# Minibinder candidates against a polymerase beta nucleotidyltransferase domain

The target is a polymerase beta nucleotidyltransferase domain-containing protein from Candidatus Woesearchaeota.

Target sequence: MDYKAEGKNHVYFIKKNIISKLFILNAENYKLSNVLIKHPELEPIFNDIIKKSKCSLIVLFGSYAKGIPKKDSDIDIYIETTSQKIKEEVQKIYGLISVKIGKFNPDDLLVKEIIKNHVIIKGGEEYYEKIKFFE

Starting binder: SEHRTPNELFDIARRRIRRVTIDGSVVTIRVRGPASLTERELAATAIYAHVNDAGEAAFDPNARFRVVEDQ

A model of the two together, with the target as the first chain:
Amino acid sequence: MDYKAEGKNHVYFIKKNIISKLFILNAENYKLSNVLIKHPELEPIFNDIIKKSKCSLIVLFGSYAKGIPKKDSDIDIYIETTSQKIKEEVQKIYGLISVKIGKFNPDDLLVKEIIKNHVIIKGGEEYYEKIKFFE
Amino acid sequence: SEHRTPNELFDIARRRIRRVTIDGSVVTIRVRGPASLTERELAATAIYAHVNDAGEAAFDPNARFRVVEDQ
Repeated sequence: MDYKAEGKNHVYFIKKNIISKLFILNAENYKLSNVLIKHPELEPIFNDIIKKSKCSLIVLFGSYAKGIPKKDSDIDIYIETTSQKIKEEVQKIYGLISVKIGKFNPDDLLVKEIIKNHVIIKGGEEYYEKIKFFE
Repeated sequence: SEHRTPNELFDIARRRIRRVTIDGSVVTIRVRGPASLTERELAATAIYAHVNDAGEAAFDPNARFRVVEDQ
């Protein structure tokens, strides 16, 4: 609900409705597109990760998500799974891929850091459900 | 302006946002140019800042947003 106070700047909040959710998901997709435009070599890597993992929530974090990668930076990937086999298979795709796995629990310190600076590769709706943003 | 796609609005937000500051649950977005914005432009600017710059406010689904001119 938006509100106004006389003599002050307008203060707004994000409504908990379908249109706001779609707009946020569009903004997450916009962020992914910009990363892929800036680092086009990531696109075939992300496609391979999606194909090999067969998981529904995949999130980029670390220096690439922060926009400050160096030439030899790891590609830090979180995959929502408990399968150590998936983690190992995905790490074999490219030498710079670094995989973390788990239930994507917002109480986890790593997940809290990811929420602050991330790029959603796959599963934007599941991401927002896991962090309980629209509840 | 009212026929802009979400991506066109995000392109504008990306270019106009000069600084995002967070004080508790209040996110202040300083923009280049006039801060008198339509509802769609405001939503896009706030959502862009939330997704890209909210920091600790990313945990607060009730964060408040202000869009102000950068003097």

Every structure and outcome here is a computed prediction, with no assay behind it.

## 1. Phe10Leu, Arg14Tyr

Phe10Leu with Arg14Tyr is predicted to bind far more loosely than the starting design, which remains the running best. Both positions lie in binder helix 1. Phe10 rests against target Phe23, Asn26, Ala27 and Tyr30, while Arg14 touches target Tyr30 and hydrogen-bonds to Asn34. The candidate has no reliable pose, so losing the ring, the arginine or both could be responsible.

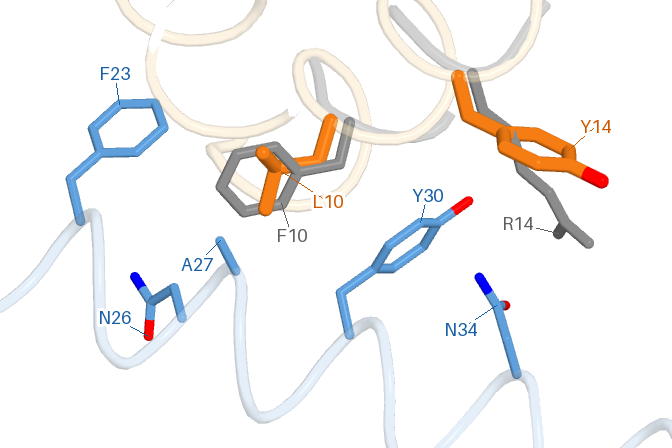
Phe10Leu and Arg14Tyr near target Phe23, Tyr30 and Asn34, with old side chains gray, new ones orange and target residues blue. Throughout, dashed lines are the polar contacts of just the one model drawn; the text goes by what most predictions agree on, which may be fewer bonds.

## 2. Arg66Pro

With Arg66Pro, the predicted interaction suffers badly. Arg66, in binder strand 3, contacts target Val11, and its neighbor Phe65 pairs backbone to backbone with target Tyr12. Proline lacks a backbone NH and fits strands poorly, so it plausibly distorts this pairing, though no dependable pose emerges to show it.

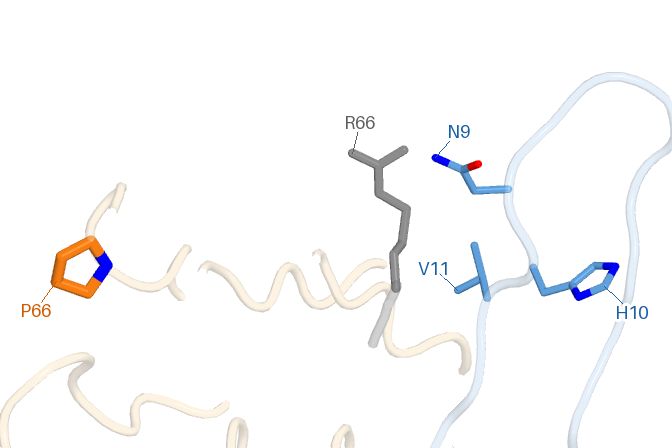
Arg66Pro laid onto the earlier design's pose, beside target Asn9, His10 and Val11.

## 3. Phe10Ala, Arg40Ala, Tyr48Trp

Phe10Ala, Arg40Ala and Tyr48Trp, modelled together against the target, give a large loss in affinity. The candidate cannot be placed with confidence. Alanine removes the ring at binder position 10, and tryptophan enlarges the helix 2 residue that lies against target Tyr30. Binder Arg40 has no lasting contact, making the aromatic mutations the likelier causes.

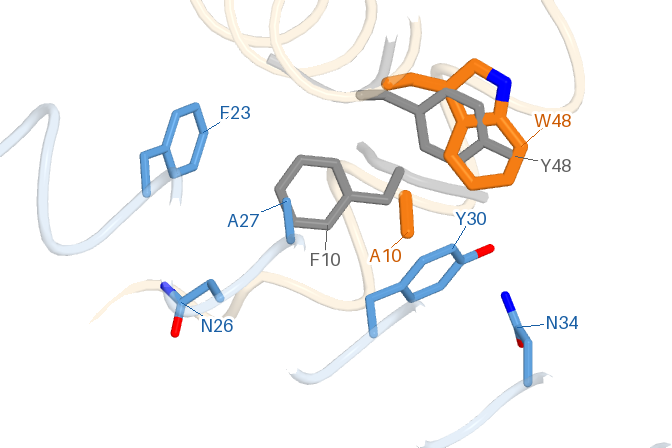
Phe10Ala and Tyr48Trp laid onto the earlier design's pose, near target Phe23, Ala27 and Tyr30.

## 4. Ala43Lys, Phe65Tyr

Ala43Lys with Phe65Tyr is a predicted gain for binding and becomes the running best. In binder helix 2, Ala43 only grazes target Phe23, whereas the longer lysine lies against both Phe23 and Met1. Binder Tyr65 retains the backbone pairing with target Tyr12 and the contact with Ile14.

The gain comes despite binder Arg14 losing its hydrogen bond to target Asn34, and binder Pro61 losing its packing against target Lys16 and Phe133. Lysine's reach may help, but neither mutation is tested alone.

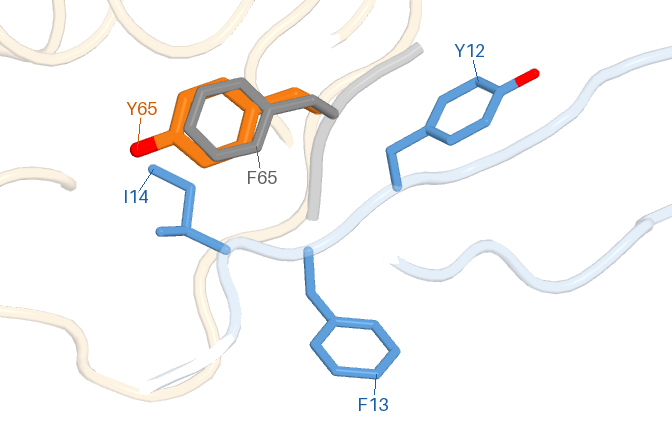
Phe65Tyr beside target Tyr12, Phe13 and Ile14.

## 5. Arg64Lys

Under Arg64Lys, computed affinity goes up, and the mutation joins the running best. Both side chains are positively charged, and both reach from binder strand 3 to target Val11 and Phe13. Elsewhere, binder Arg14 loses a hydrogen bond to target Tyr30. These contacts do not explain the improvement.

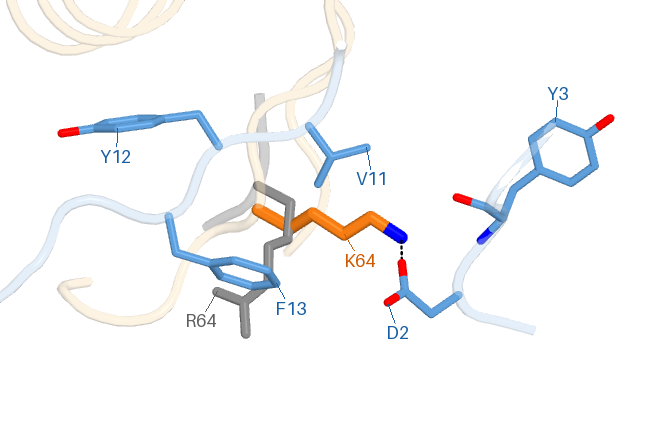
Arg64Lys near target Val11, Tyr12 and Phe13.

## 6. Phe10Leu, Val51Tyr, Asn62Glu

Phe10Leu, Val51Tyr and Asn62Glu together seem to hurt predicted binding severely. No credible pose remains. Val51, in binder helix 2, nestles against target Ala27, Glu28 and Lys31, where tyrosine may be too bulky. The binder also loses the Phe10 ring and gains a negative charge at loop position 62, which only brushes target Phe13. These effects cannot be separated.

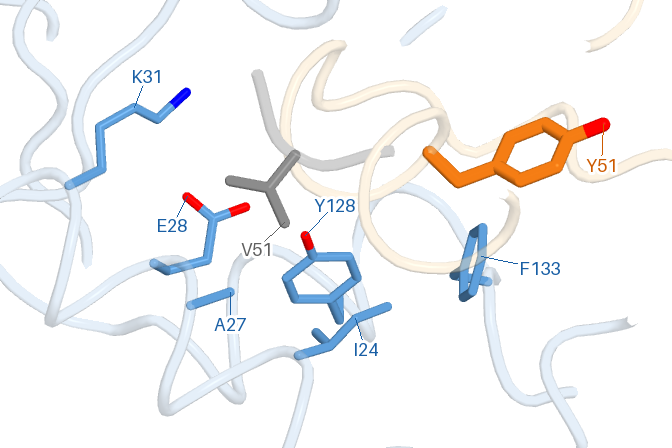
Val51Tyr laid onto the earlier design's pose, near target Ala27, Glu28 and Lys31.

## 7. Phe10Asn, Arg40Lys, Lys43Leu

Phe10Asn, Arg40Lys and Lys43Leu give a candidate predicted to be far looser than the running best. Its placement is uncertain. Small, polar asparagine is an unlikely substitute for Phe10 on a largely nonpolar patch. Binder Lys43, currently modelled against target Tyr12 and Phe23, may also be missed, while binder Arg40 has only marginal contact with target Phe23.

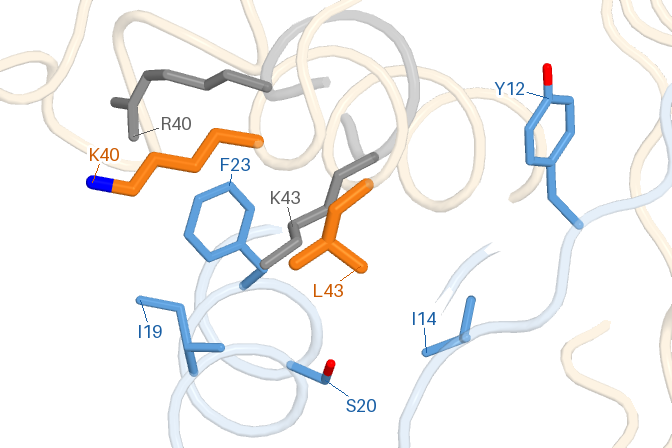
Lys43Leu and Arg40Lys near target Tyr12, Ile14 and Phe23.

## 8. Arg14Gln, Leu42Ser, Asn52Val

With Arg14Gln, Leu42Ser and Asn52Val, the modelled interaction suffers. Binder Gln14 hydrogen-bonds to target Tyr30 and Asn34, which the arginine now only skims, and binder Val52 makes fuller contact with target Lys31. However, shortening Leu42 in binder helix 2 gives up target His10 while keeping Tyr12.

Nearby, binder Ala46 leaves target Tyr12, Lys43 trades target Phe23 for Met1, and Ile47 also reaches that methionine. The lost nonpolar packing may outweigh the new contacts.

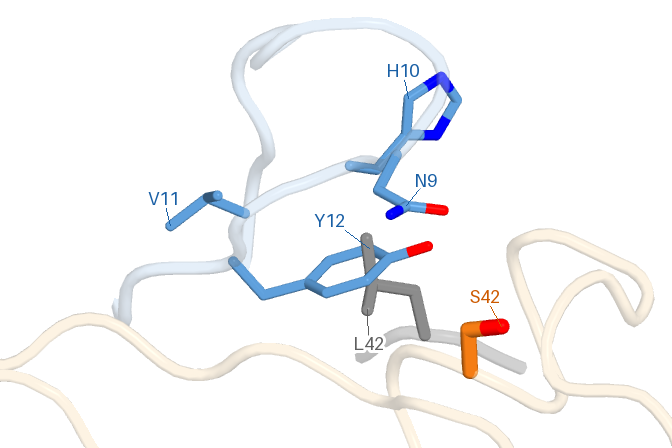
Leu42Ser beside target His10, Val11 and Tyr12.

## 9. Phe10Tyr, Arg40Gln

Phe10Tyr with Arg40Gln, modelled against the target, gives a steep loss in affinity. Binder Tyr10 keeps target Ala27 and Tyr30 but exchanges Phe23 and Asn26 for Lys31. Binder Pro6 also leaves target Phe23, Gln40 makes no stable contact, and Arg66 picks up target Asn9. The added hydroxyl may displace helix 1, although the position 40 mutation could contribute.

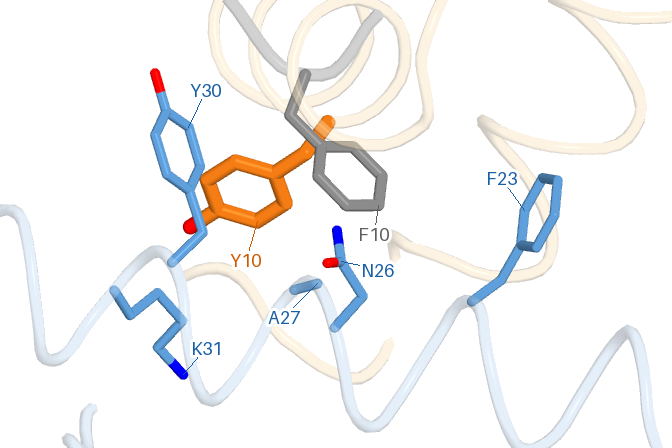
Phe10Tyr among target Phe23, Asn26, Ala27, Tyr30 and Lys31.

## 10. His50Arg, Ala58Pro

His50Arg with Ala58Pro is a large predicted loss for binding. His50, in binder helix 2, sits against target Ile14, Ile24 and Phe133. Arginine loses Ile24 and brings a charge to this hydrophobic patch.

In the following binder loop, Pro58 loses alanine's faint contacts with target Ile115 and Phe133. Binder Glu56 loses its salt bridge to target Lys116, though binder Pro61 gains target Lys16. A poorly accommodated charge or a reshaped loop could explain the result.

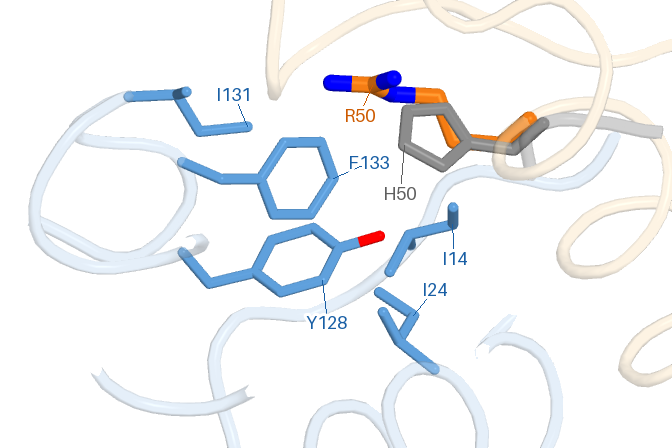
His50Arg near target Ile14, Ile24 and Phe133.

## 11. Phe10Val, Leu42Thr

Under Phe10Val and Leu42Thr, predicted affinity goes down sharply. The model finds no convincing pose. Both binder side chains become shorter and beta-branched, which tends to disfavor helices. They would probably cover less of the target, around Phe23 and Tyr30 for the valine and His10 and Tyr12 for the threonine.

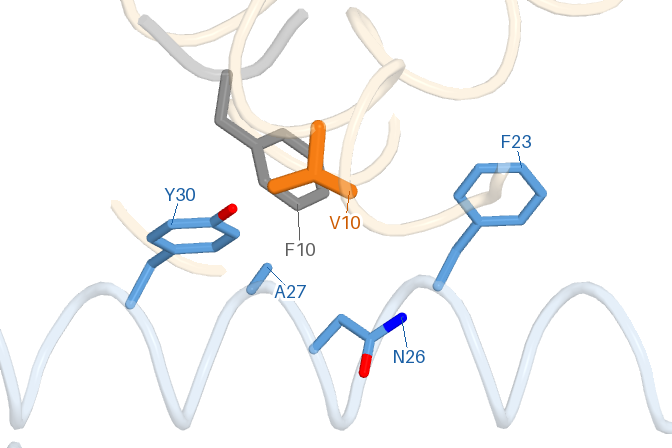
Phe10Val near target Phe23, Asn26, Ala27 and Tyr30.

## 12. Tyr48Val, Pro61Ile, Lys64Phe

Tyr48Val, Pro61Ile and Lys64Phe together appear very damaging to predicted binding. They remove the binder ring that meets target Tyr30, free a loop lying loosely near target Ile14, Lys16 and Phe133, and place a rigid ring by target Val11 and Phe13. With no trustworthy pose, the cause stays unresolved.

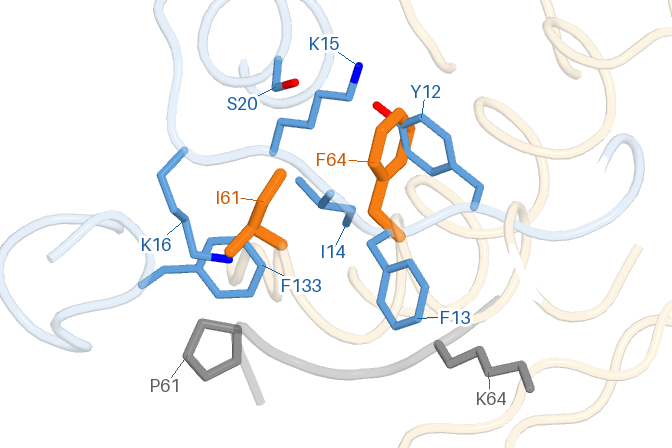
Lys64Phe and Pro61Ile laid onto the earlier design's pose, near target Phe13, Lys16 and Phe133.

## 13. Phe10Leu, Asp60Pro

Phe10Leu with Asp60Pro is expected to be far looser than the running best. Again the pose is unresolved. Binder Asp60 only grazes target Phe133, though proline could reshape its loop. Phe10Leu has now fared badly with different partners each time, suggesting that hydrophobicity alone cannot replace the flat ring.

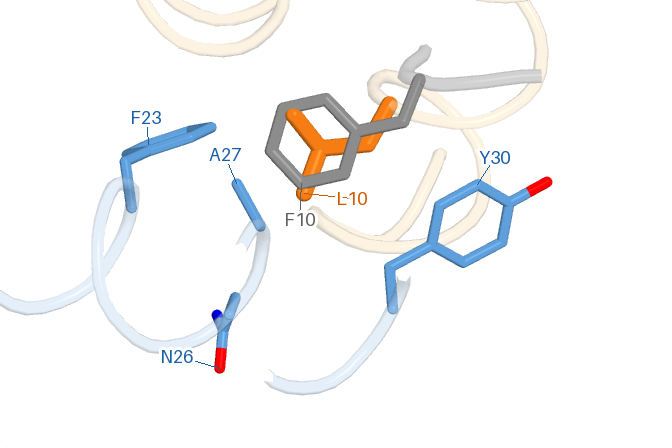
Phe10Leu near target Phe23, Asn26, Ala27 and Tyr30.

## 14. Pro34Ile, Phe59Met, Lys64Val

With Pro34Ile, Phe59Met and Lys64Val, the predicted interaction benefits, and all three enter the running best. In the binder's loops, Ile34 reaches target His10 where proline had no persistent contact, and Met59 preserves the contact with target Ile115. Binder Val64 gives up lysine's packing on target Val11 and Phe13, only brushing Val11 and Tyr12.

Binder Glu39 gains a hydrogen bond to target Tyr12, and binder Val67 settles against the same residue. Binder Arg14 gains packing with target Asn34, while Lys43 leaves target Phe23. A closer fit around the target strand may explain the gain, and valine suits strands, but no single mutation can be credited.

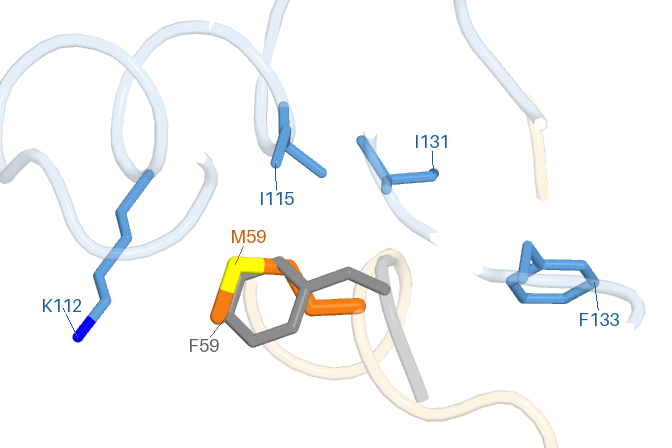
Phe59Met near target Lys112, Ile115 and Phe133.

## 15. Arg14Asn, Val51Met, Arg66Phe

Arg14Asn, Val51Met and Arg66Phe, modelled against the target, give a major loss in affinity. No pose is well supported. Asparagine may be too short to reach target Asn34, methionine may crowd target Ala27, Glu28 and Lys31, and phenylalanine changes the contact with target Val11. Any of these could matter.

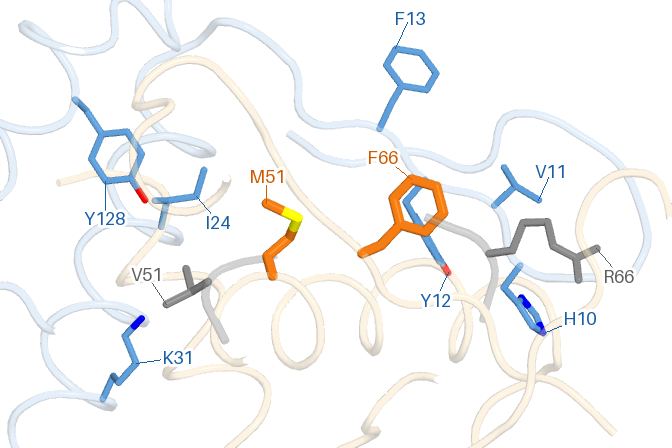
Val51Met and Arg66Phe laid onto the earlier design's pose, near target Val11, Ile24 and Lys31.

## 16. Val51Asn, Ala58Phe

Val51Asn with Ala58Phe is a heavy loss for computed binding. Binder Asn51 keeps the backbone hydrogen bond to target Lys31, still touches Ala27 and hydrogen-bonds to its backbone, but loses valine's packing against Glu28 and Lys31. Binder Phe58 reaches target Ile115, Tyr128 and Phe133, and Met59 also gains Phe133.

Meanwhile, binder Ile47 loses target Ile14 and Ile24, and Arg14 loses packing with target Asn34. Either mutation may unseat helix 2, a cost the added loop contacts apparently cannot repay.

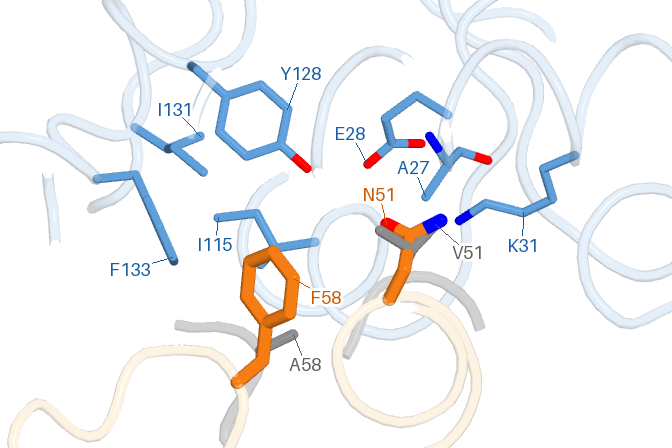
Val51Asn and Ala58Phe near target Ala27, Lys31, Ile115 and Phe133.

## 17. Asp11Phe

Under Asp11Phe, predicted affinity holds steady, so the running best is unchanged. Asp11, in binder helix 1, touches and hydrogen-bonds to target Tyr30, whereas phenylalanine hardly reaches it. Binder Arg14 and Ile47 lose packing with target Asn34 and Ile14 respectively, and binder Pro61 loses its backbone hydrogen bond to target Lys16. The Asp11 hydrogen bond appears dispensable.

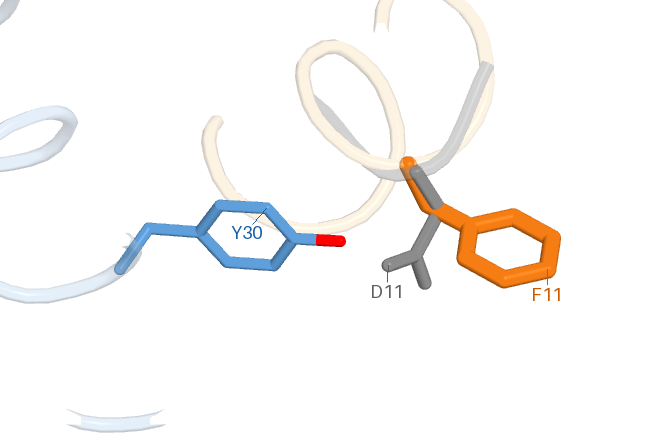
Asp11Phe beside target Tyr30.

## 18. Ala58Ser

Ala58Ser seems not to matter for predicted binding and is not carried forward. Both small side chains make only glancing contact with target Ile115 and Phe133, probably leaving the hydroxyl little to do. Binder Arg14's packing with target Asn34 and Pro61's backbone hydrogen bond to target Lys16 again disappear without evident cost.

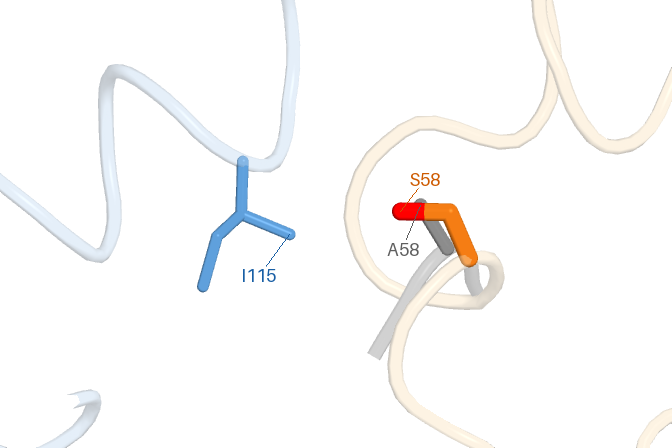
Ala58Ser beside target Ile115.

## What the predictions favor

Candidate 14 is the best overall, with a confidently modelled interface and far better predicted binding than the start. It carries Pro34Ile, Ala43Lys, Phe59Met, Arg64Val (by way of lysine) and Phe65Tyr.

Final binder: SEHRTPNELFDIARRRIRRVTIDGSVVTIRVRGIASLTERELKATAIYAHVNDAGEAAMDPNAVYRVVEDQ

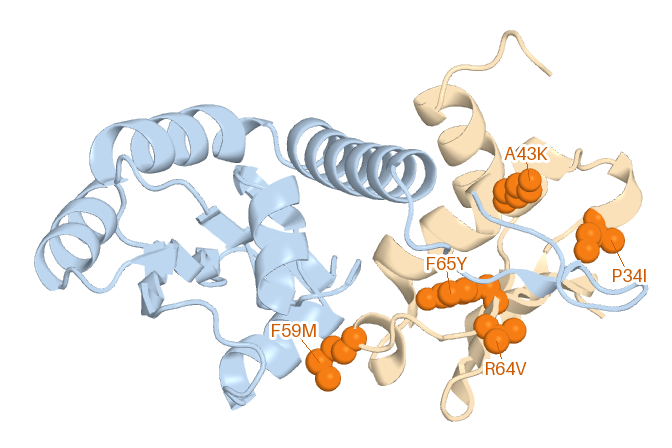
The final complex, with the target pale blue, the binder pale orange and side chains that differ from the start as orange spheres.

Against the target helix running from Phe23 to Asn34, the predictions favor phenylalanine at binder position 10 and compact, nonpolar valine at 51. Every candidate replacing either fares far worse, though always with other mutations present. Binder Ile47 and His50 cover the hydrophobic patch around target Ile14 and Ile24, and Tyr48 supplies a ring against target Tyr30. These look worth keeping, on less direct evidence.

Along target His10 to Ile14, the predictions favor an intact binder strand 3, with Tyr65 and Val67 pairing through their backbones. Nonpolar Ile34 and Leu42 cover target His10, and binder Glu39, Leu42, Lys43 and Ala46 surround target Tyr12. Glu39 also forms a salt bridge with target Lys4.

The edges look more forgiving: binder position 11 accepts phenylalanine, 58 serine, 59 methionine and 64 lysine or valine. The clearest thing to avoid is proline at binder position 66. The combined mutations also argue against arginine at 50, short polar residues at 42, and extra peripheral contacts that come at the expense of central nonpolar packing.